Substitutions in a minibinder against a Lysobacter terminase subunit

The starting design is a helical minibinder of 92 residues, modelled against a putative terminase small subunit from Lysobacter.

Target sequence: MSSGFYSPEELSAHWRVPAKTLERWRTEGIGPRFCKIAGHVRYRHDDVEQFETASMRSSTTTPAQVSA

Starting design: SEEYRRAREAVRELVERHARALREAAERGDREALIEAHRRIVEEAERLGIPEEEALELIYDLVIEYRERDRRLAEILHSAIALYGREKAASQ

Folding the sequences together gives this model.
Amino acid sequence: MSSGFYSPEELSAHWRVPAKTLERWRTEGIGPRFCKIAGHVRYRHDDVEQFETASMRSSTTTPAQVSA
Amino acid sequence: SEEYRRAREAVRELVERHARALREAAERGDREALIEAHRRIVEEAERLGIPEEEALELIYDLVIEYRERDRRLAEILHSAIALYGREKAASQ
């Protein structure tokens, strides 16, 4: 993993979702967790990956993540 | 606009028509089936005259709406959006 974080532009390219939509989702409290580093929004790779599959369930293990 | 409202209603109906496939894919952890269900919604919207880019934007708005009406479907749609977009980006 080269950086361990996506910028909003990088995540936008990764998902092909407009950065404007990502911003709206952040405001609405939906989408992957994010943090601010030196005033800039950043998304951890692990949080993005977890978000991508959070809705999916395994028959052998109860999912630990429940989104608020 | 009236055109936007009609397009939004059409896409909402498509999402609801495919909701069973979306839920079943999520329950099985079937990533490919989830992407396929989302792809079919977009393709059907295109058959109705709604370009892919517009259909996707309408789905993004519907995720917010479903958060209140059907939280599970909203979560599933959110995952489908991310995985569908990632699939398209990877296939450039």
């Amino acid at each position: 993993m080269s950086s361990g974080f996506y910028s909003p532009e990088e995540l936008s390219a990764h998902w092909r979702v407009p950065a404007k939509t990502l911003e709206r989702w952040r405001t609405e409290g939906i989408g992957p967790r994010f943090c601010k580093i030196a005033g800039h929004v950043r998304y951890r790779h692990d949080d993005v990956e977890q978000f991508e599959t959070a809705s999916m369930r395994s028959s052998t293990t109860t999912p630990a993540q429940v989104s608020a | 606009s009236e055109e936007y409202r009609r397009a939004r209603e059409a896409v909402r109906e498509l999402v609801e028509r495919h909701a069973r496939a979306l839920r079943e894919a999520a329950e099985r952890g079937d990533r490919e089936a989830l992407i396929e269900a989302h792809r079919r919604i977009v393709e059907e919207a295109e058959r109705l005259g709604i370009p892919e880019e517009e259909a996707l934007e309408l789905i993004y708005d519907l995720v917010i709406e479903y958060r209140e009406r059907d939280r599970r479907l909203a979560e599933i749609l959110h995952s489908a959006i991310a995985l569908y977009g990632r699939e398209k980006a990877a296939s450039q």

Every structure and binding effect here is computed, not measured. Target residues are always marked as such, and all others belong to the binder.

On helix 3, Y60 and I64 lie against target W25, while D61 and R67 form salt bridges with target R24 and E28, respectively. Helix 4 brings H78 and I81 to the same tryptophan, sets A82 against target W15 and pairs R86 with target E52. Helices 1 and 2 meet the loop holding target M56 and R57. This design is the first baseline, meaning the best so far, on which each variant is built.

1. K88, on helix 4, only grazes target R16. Is the K88R variant predicted to bind less well than the baseline? Result: No, about as well, and K88 stays. The arginine packs against target R16, but bringing like charges together may cancel the benefit.

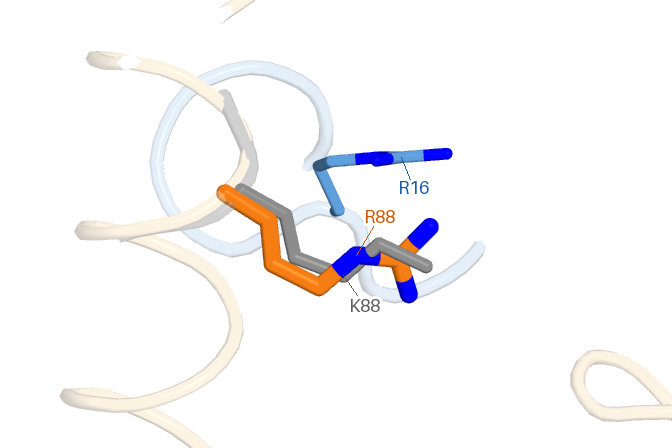
K88R beside target R16, with the old side chain gray, the new one orange and the target's residues blue. Throughout, dashed lines are the polar contacts of just the one model drawn; the text follows the consensus of the predictions, so the two can differ.

2. A82 rests its methyl group on target W15. Is predicted binding lower or higher after A82S? Result: Much lower, so alanine stays. No reliable bound arrangement emerges. Serine adds only a hydroxyl, but burying that group without a hydrogen-bond partner would be costly.

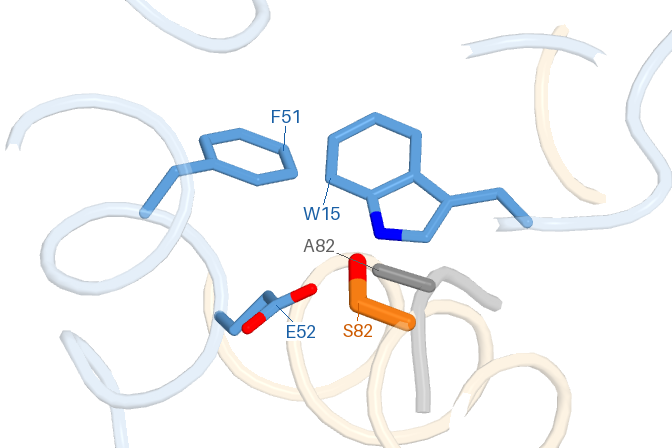
A82S with target W15, F51 and E52.

3. L83, on helix 4, just reaches target E52 and M56. How does the L83F variant stack up against the baseline on modelled binding? Result: Ahead of it, and L83F is carried forward. Phenylalanine packs against both residues, its broad ring probably filling space that leucine leaves open.

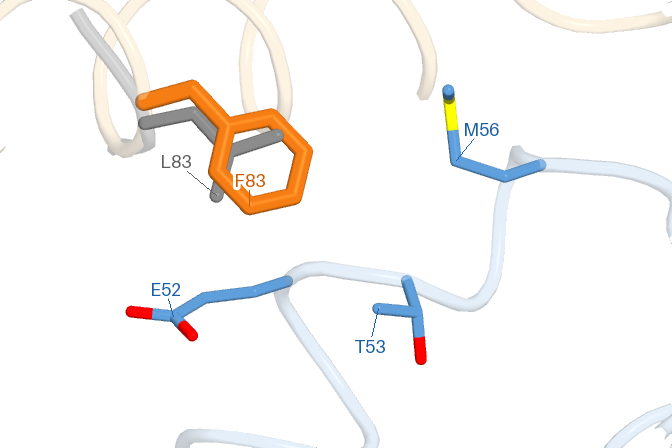
L83F with target E52, T53 and M56.

4. A26 makes a backbone-to-backbone hydrogen bond with target R57, and F83 lies against target E52 and M56. What is the expected affinity change for A26L/F83G? Result: A large decrease, and neither substitution is kept. The complex cannot be modelled with confidence. Glycine removes the ring and may loosen helix 4, while leucine may crowd its neighbours, but their effects cannot be separated.

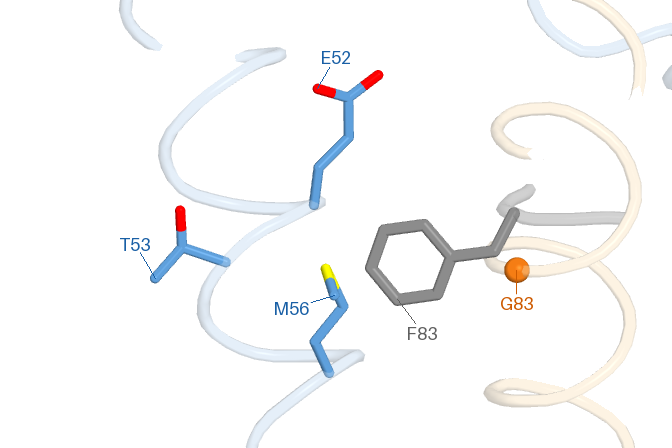
F83G with target E52, T53 and M56.

5. I64, on helix 3, nestles among target R24, W25 and E28. Is the I64Y variant predicted to bind less well than the baseline? Result: Yes, far less well, and it is dropped. The binder finds no convincing placement, perhaps because tyrosine is too long for this space.

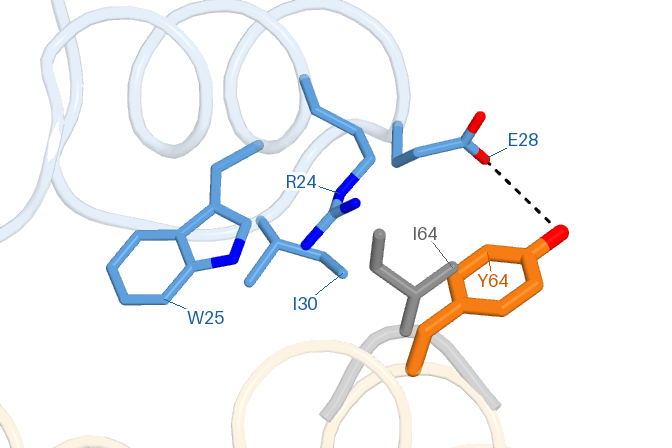
I64Y with target R24, W25, E28 and I30.

6. I64P puts proline at the same contact with target R24, W25 and E28. Is computed binding lower or higher afterward? Result: Far lower, so isoleucine remains. The bound structure is uncertain. Proline lacks the backbone hydrogen that a helix needs for bonding and probably distorts helix 3.

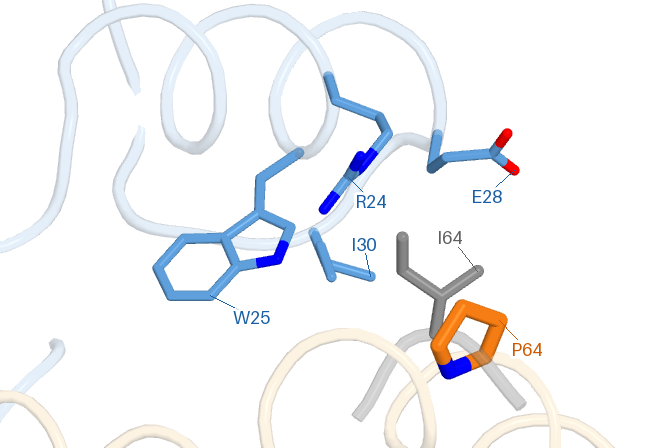
I64P laid onto the earlier design's pose, with target R24, W25, E28 and I30.

7. E27, on helix 1, brushes target R57. How does the uncharged E27Q variant compare with the baseline on predicted binding? Result: Roughly level, and E27 stays. Glutamine makes a similarly faint contact with target S58, suggesting that the charge contributes little in this baseline.

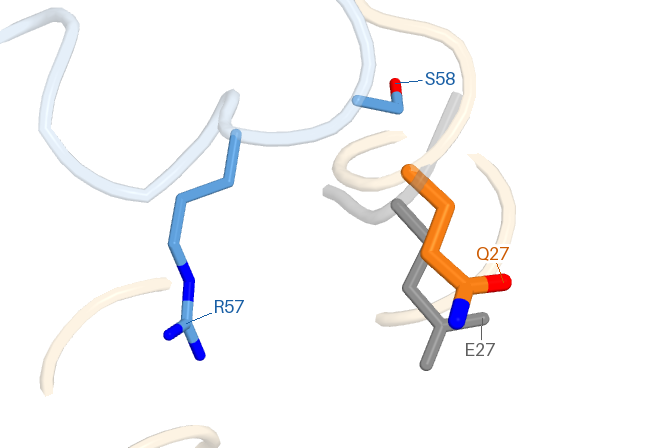
E27Q with target R57 and S58.

8. A89, near the end of helix 4, sits against target R16. What is the expected affinity change for A89G? Result: None to speak of, so the baseline holds. Glycine hardly reaches target R16, which implies that the methyl contact is dispensable.

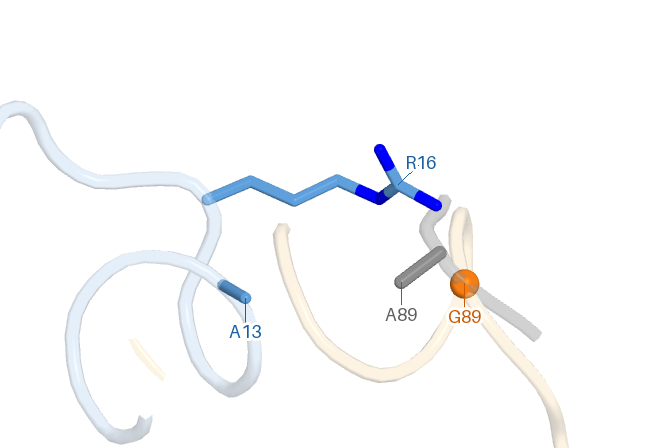
A89G with target A13 and R16.

9. H78 lies in the hydrophobic patch of target W25, I30 and F51. Is the H78F variant predicted to bind less well than the baseline? Result: No, far better, and it becomes the baseline. Phenylalanine keeps those contacts and adds target G31. Elsewhere, V63 gains packing with target W25, I64 with target I30 and I76 with target S55, though R67 loses its hydrogen bond to the backbone of target E28. A nonpolar side chain probably suits this patch better than histidine, whose nitrogens are costly to bury.

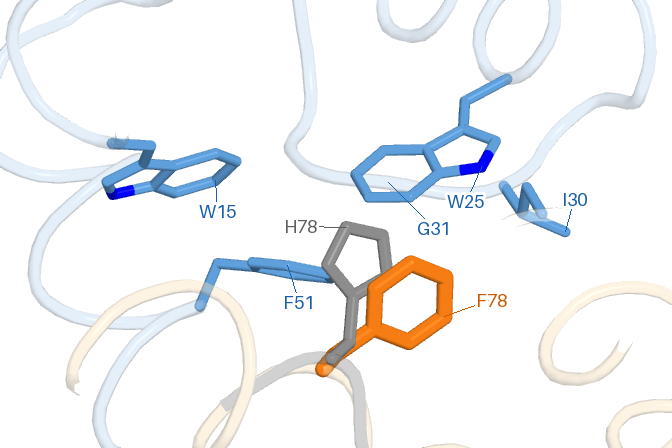
H78F with target W15, W25, I30, G31 and F51.

10. I81 leans on target W25. Is modelled binding lower or higher after I81K? Result: Much lower, and the substitution is discarded. No dependable complex forms in the prediction, likely because lysine brings a charge to a surface that favors hydrocarbon.

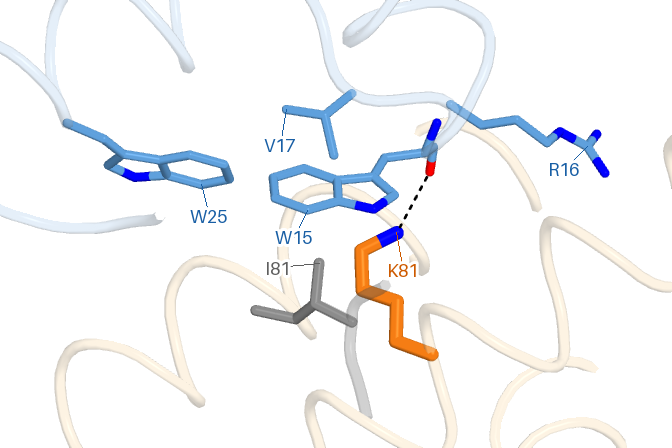
I81K with target W15, R16, V17 and W25.

11. P51, in a binder loop, has no lasting target contact, while G85 on helix 4 skims target H14, W15 and R16. How does P51S/G85A stack up on predicted binding? Result: Far behind the baseline, which stands. The variant has no trustworthy placement. A methyl at position 85 may obstruct a close approach, or losing proline may unsettle the loop; either could be responsible.

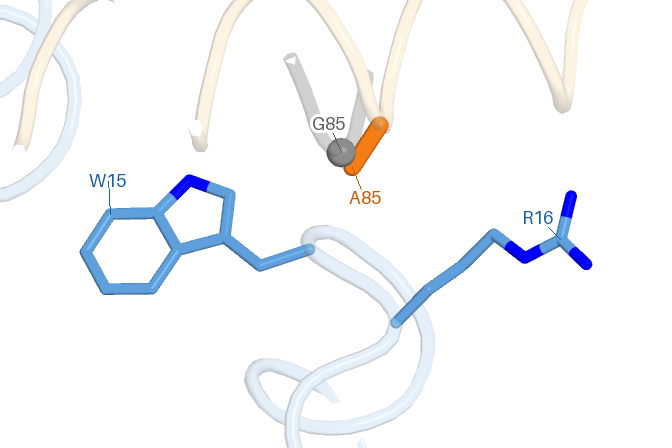
G85A with target W15 and R16.

12. A82G removes the methyl group that meets target W15. What is the expected affinity change? Result: A decrease, so A82 is retained. Glycine keeps only a glancing contact with the tryptophan. Lost packing and a more flexible helix are both plausible costs.

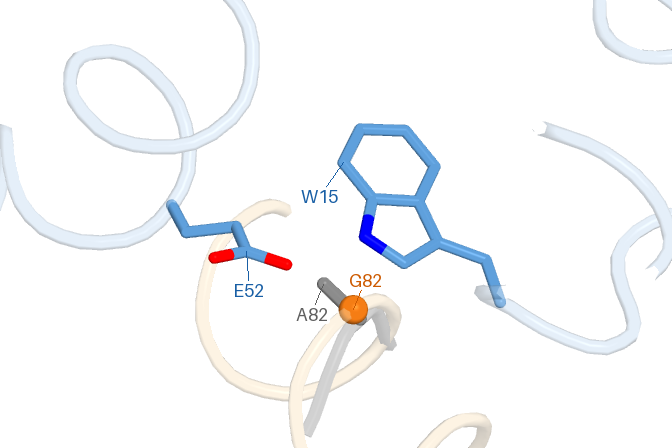
A82G with target W15 and E52.

13. Y60 spreads across target V17, P18, T21 and W25, with a backbone hydrogen bond to that tryptophan. Is the Y60R variant predicted to bind less well than the baseline? Result: Yes, less well, and tyrosine stays. Arginine touches the same residues and hydrogen-bonds to the backbone of target R16, but the bond to target W25 disappears. V63 also loses target W25, and F78 loses target G31. The rigid ring may seat the binder better than a flexible, charged chain.

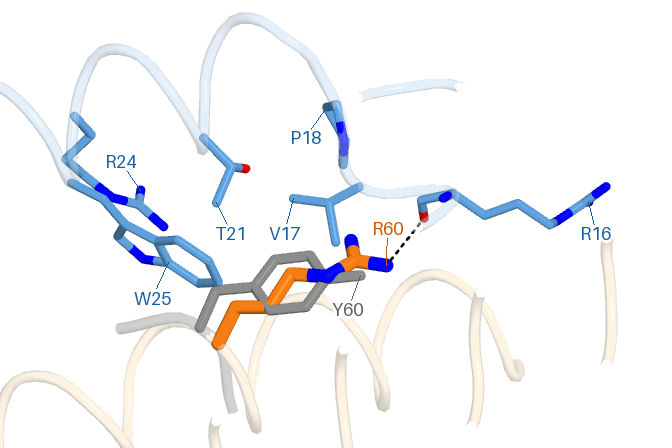
Y60R with target R16, V17, P18, T21, R24 and W25.

14. A82L places a larger hydrophobic side chain where alanine meets target W15. Is computed binding lower or higher? Result: Far lower, leaving the baseline unchanged. Leucine reaches target W15 and F51, but A26 loses its hydrogen bond to target R57. R72's hydrogen bond and I76's packing with target S55 also vanish. The bulk seems to lever the partners apart, so a local gain costs contacts farther away.

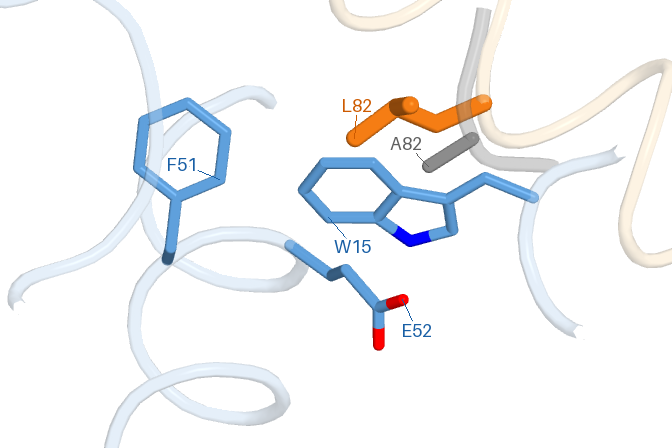
A82L with target W15, F51 and E52.

15. F78 contacts target W25, I30, G31 and F51. How does the F78I variant compare with the baseline on modelled binding? Result: Roughly level, so F78 stays. Isoleucine trades target G31 for target W15. V63 replaces I64 against target I30 and R67 engages target E28 more fully, while A26 loses its bond to target R57 and I76 leaves target S55. Hydrophobicity appears to matter more at position 78 than aromaticity.

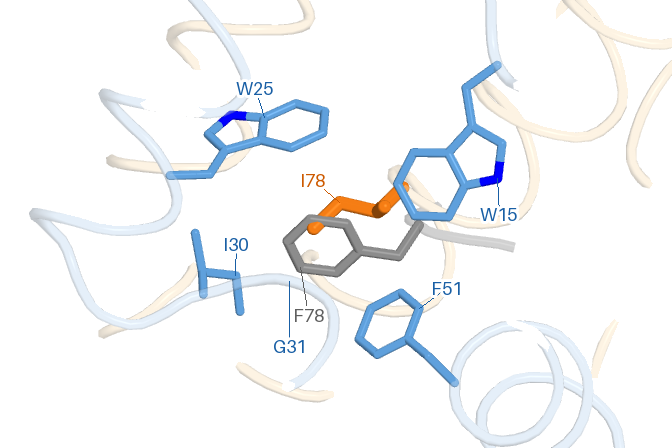
F78I with target W15, W25, I30, G31 and F51.

16. G29, in a binder loop, lightly touches target M56 and R57, and A89 rests on target R16. What is the expected affinity change for G29A/A89N? Result: An increase, and both substitutions are carried forward. A29 packs against target M56 and S58. N89 keeps the packing with target R16 and hydrogen-bonds to it and to the backbone of target A13 and H14. K88 also settles against target R16. The gain could come from the added methyl, from an amide able to both donate and accept hydrogen bonds, or from the pair.

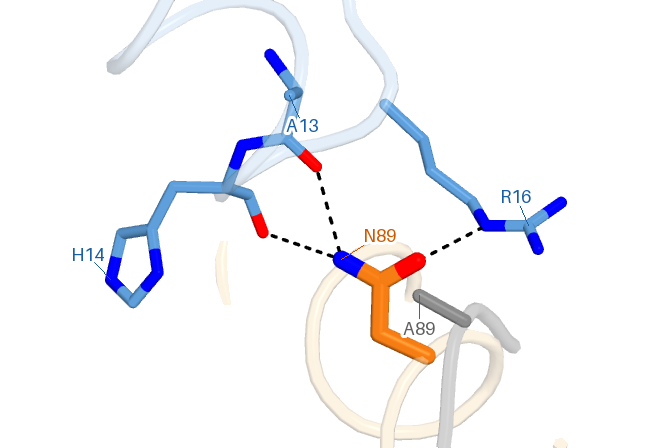
A89N with target A13, H14 and R16.

17. A25, on helix 1, scarcely reaches target M56, and A82 sits on target W15. Is A25F/A82I predicted to bind less well than the baseline? Result: Yes, far less well, and both are dropped. F25 makes no consistent target contact, while I82 meets target W15 and E52. V63 gains target I30 and F78 gains target W15, but A29 loses target M56, Y60 loses target V17 and R72 loses its bond to target S55. Crowding at position 82 would agree with A82L, although A25F may share the blame.

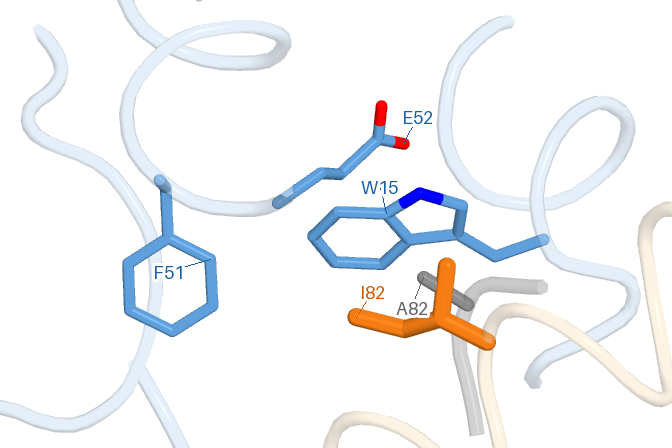
A82I with target W15, F51 and E52.

18. E75, on helix 4, has only marginal contact with target S55. Is predicted binding lower or higher after E75D? Result: Neither; it is essentially the same, and E75 remains. The shorter acid also grazes target S55, so side-chain length seems to matter little here.

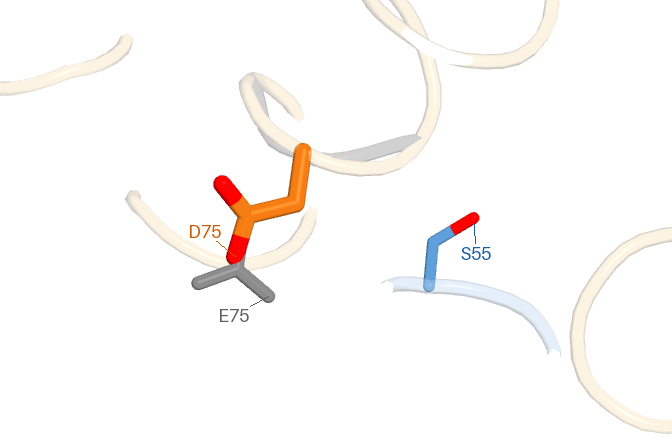
E75D with target S55.

19. L34, on helix 2, lies against target M56. R67 touches target I30 and holds target E28 through a salt bridge and, in this baseline, a hydrogen bond to its backbone. How does L34M/R67N stack up on computed binding? Result: Roughly level, and the baseline stands. M34 keeps target M56, and N67 keeps target I30 but gives up the bonds to target E28. E75 gains packing with target A54 and S55. The lost bonds may be worth little, or other changes may offset them.

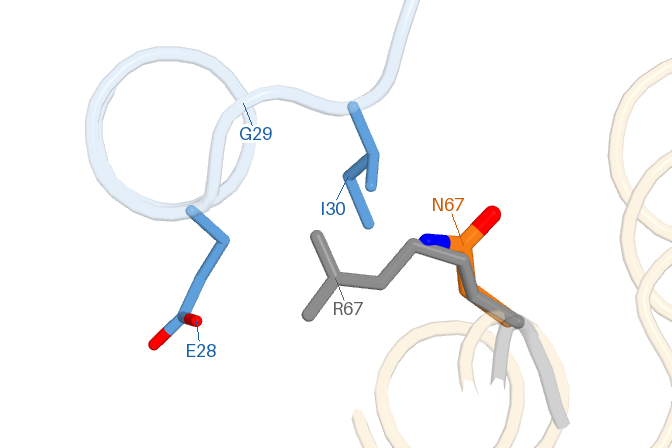
R67N with target E28, G29 and I30.

The best design overall is variant 16, which carries G29A/H78F/L83F/A89N relative to the start. It is predicted to bind far better than the starting design, with a confidently modelled interface.

Final design: SEEYRRAREAVRELVERHARALREAAERADREALIEAHRRIVEEAERLGIPEEEALELIYDLVIEYRERDRRLAEILFSAIAFYGREKNASQ

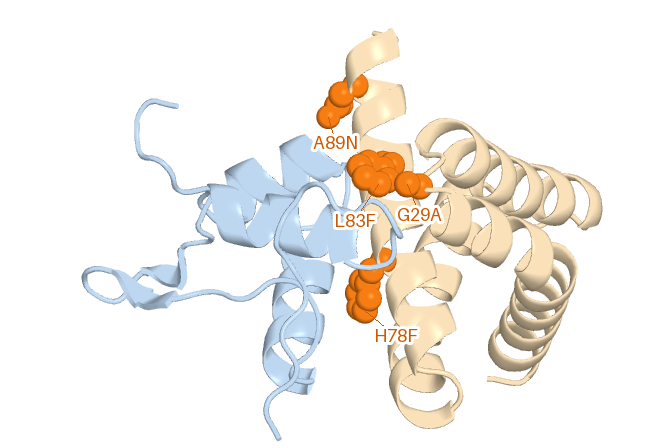
The whole final complex, with the target pale blue, the binder pale orange and the side chains that differ from the start as orange spheres.

The predictions favor a closely fitted hydrophobic face over target W15, W25, I30 and F51. Position 78 does best with a nonpolar side chain, either phenylalanine or isoleucine, supported by I64, I81 and the ring of Y60. Position 82 favors alanine over smaller, larger and more polar alternatives, whereas position 83 benefits from phenylalanine beside target E52.

Around this core, the best model has salt bridges from E27 to target R57, D61 to target R24, R67 to target E28 and R86 to target E52, though those of E27 and R67 may be dispensable. It also favors, as a pair, a small nonpolar A29 near target M56 and a hydrogen-bonding N89 near target R16. Conservative substitutions at 27, 75 and 88 make little predicted difference. The predictions argue against a positive charge at 60 or 81, tyrosine or proline at 64, and extra bulk at 82.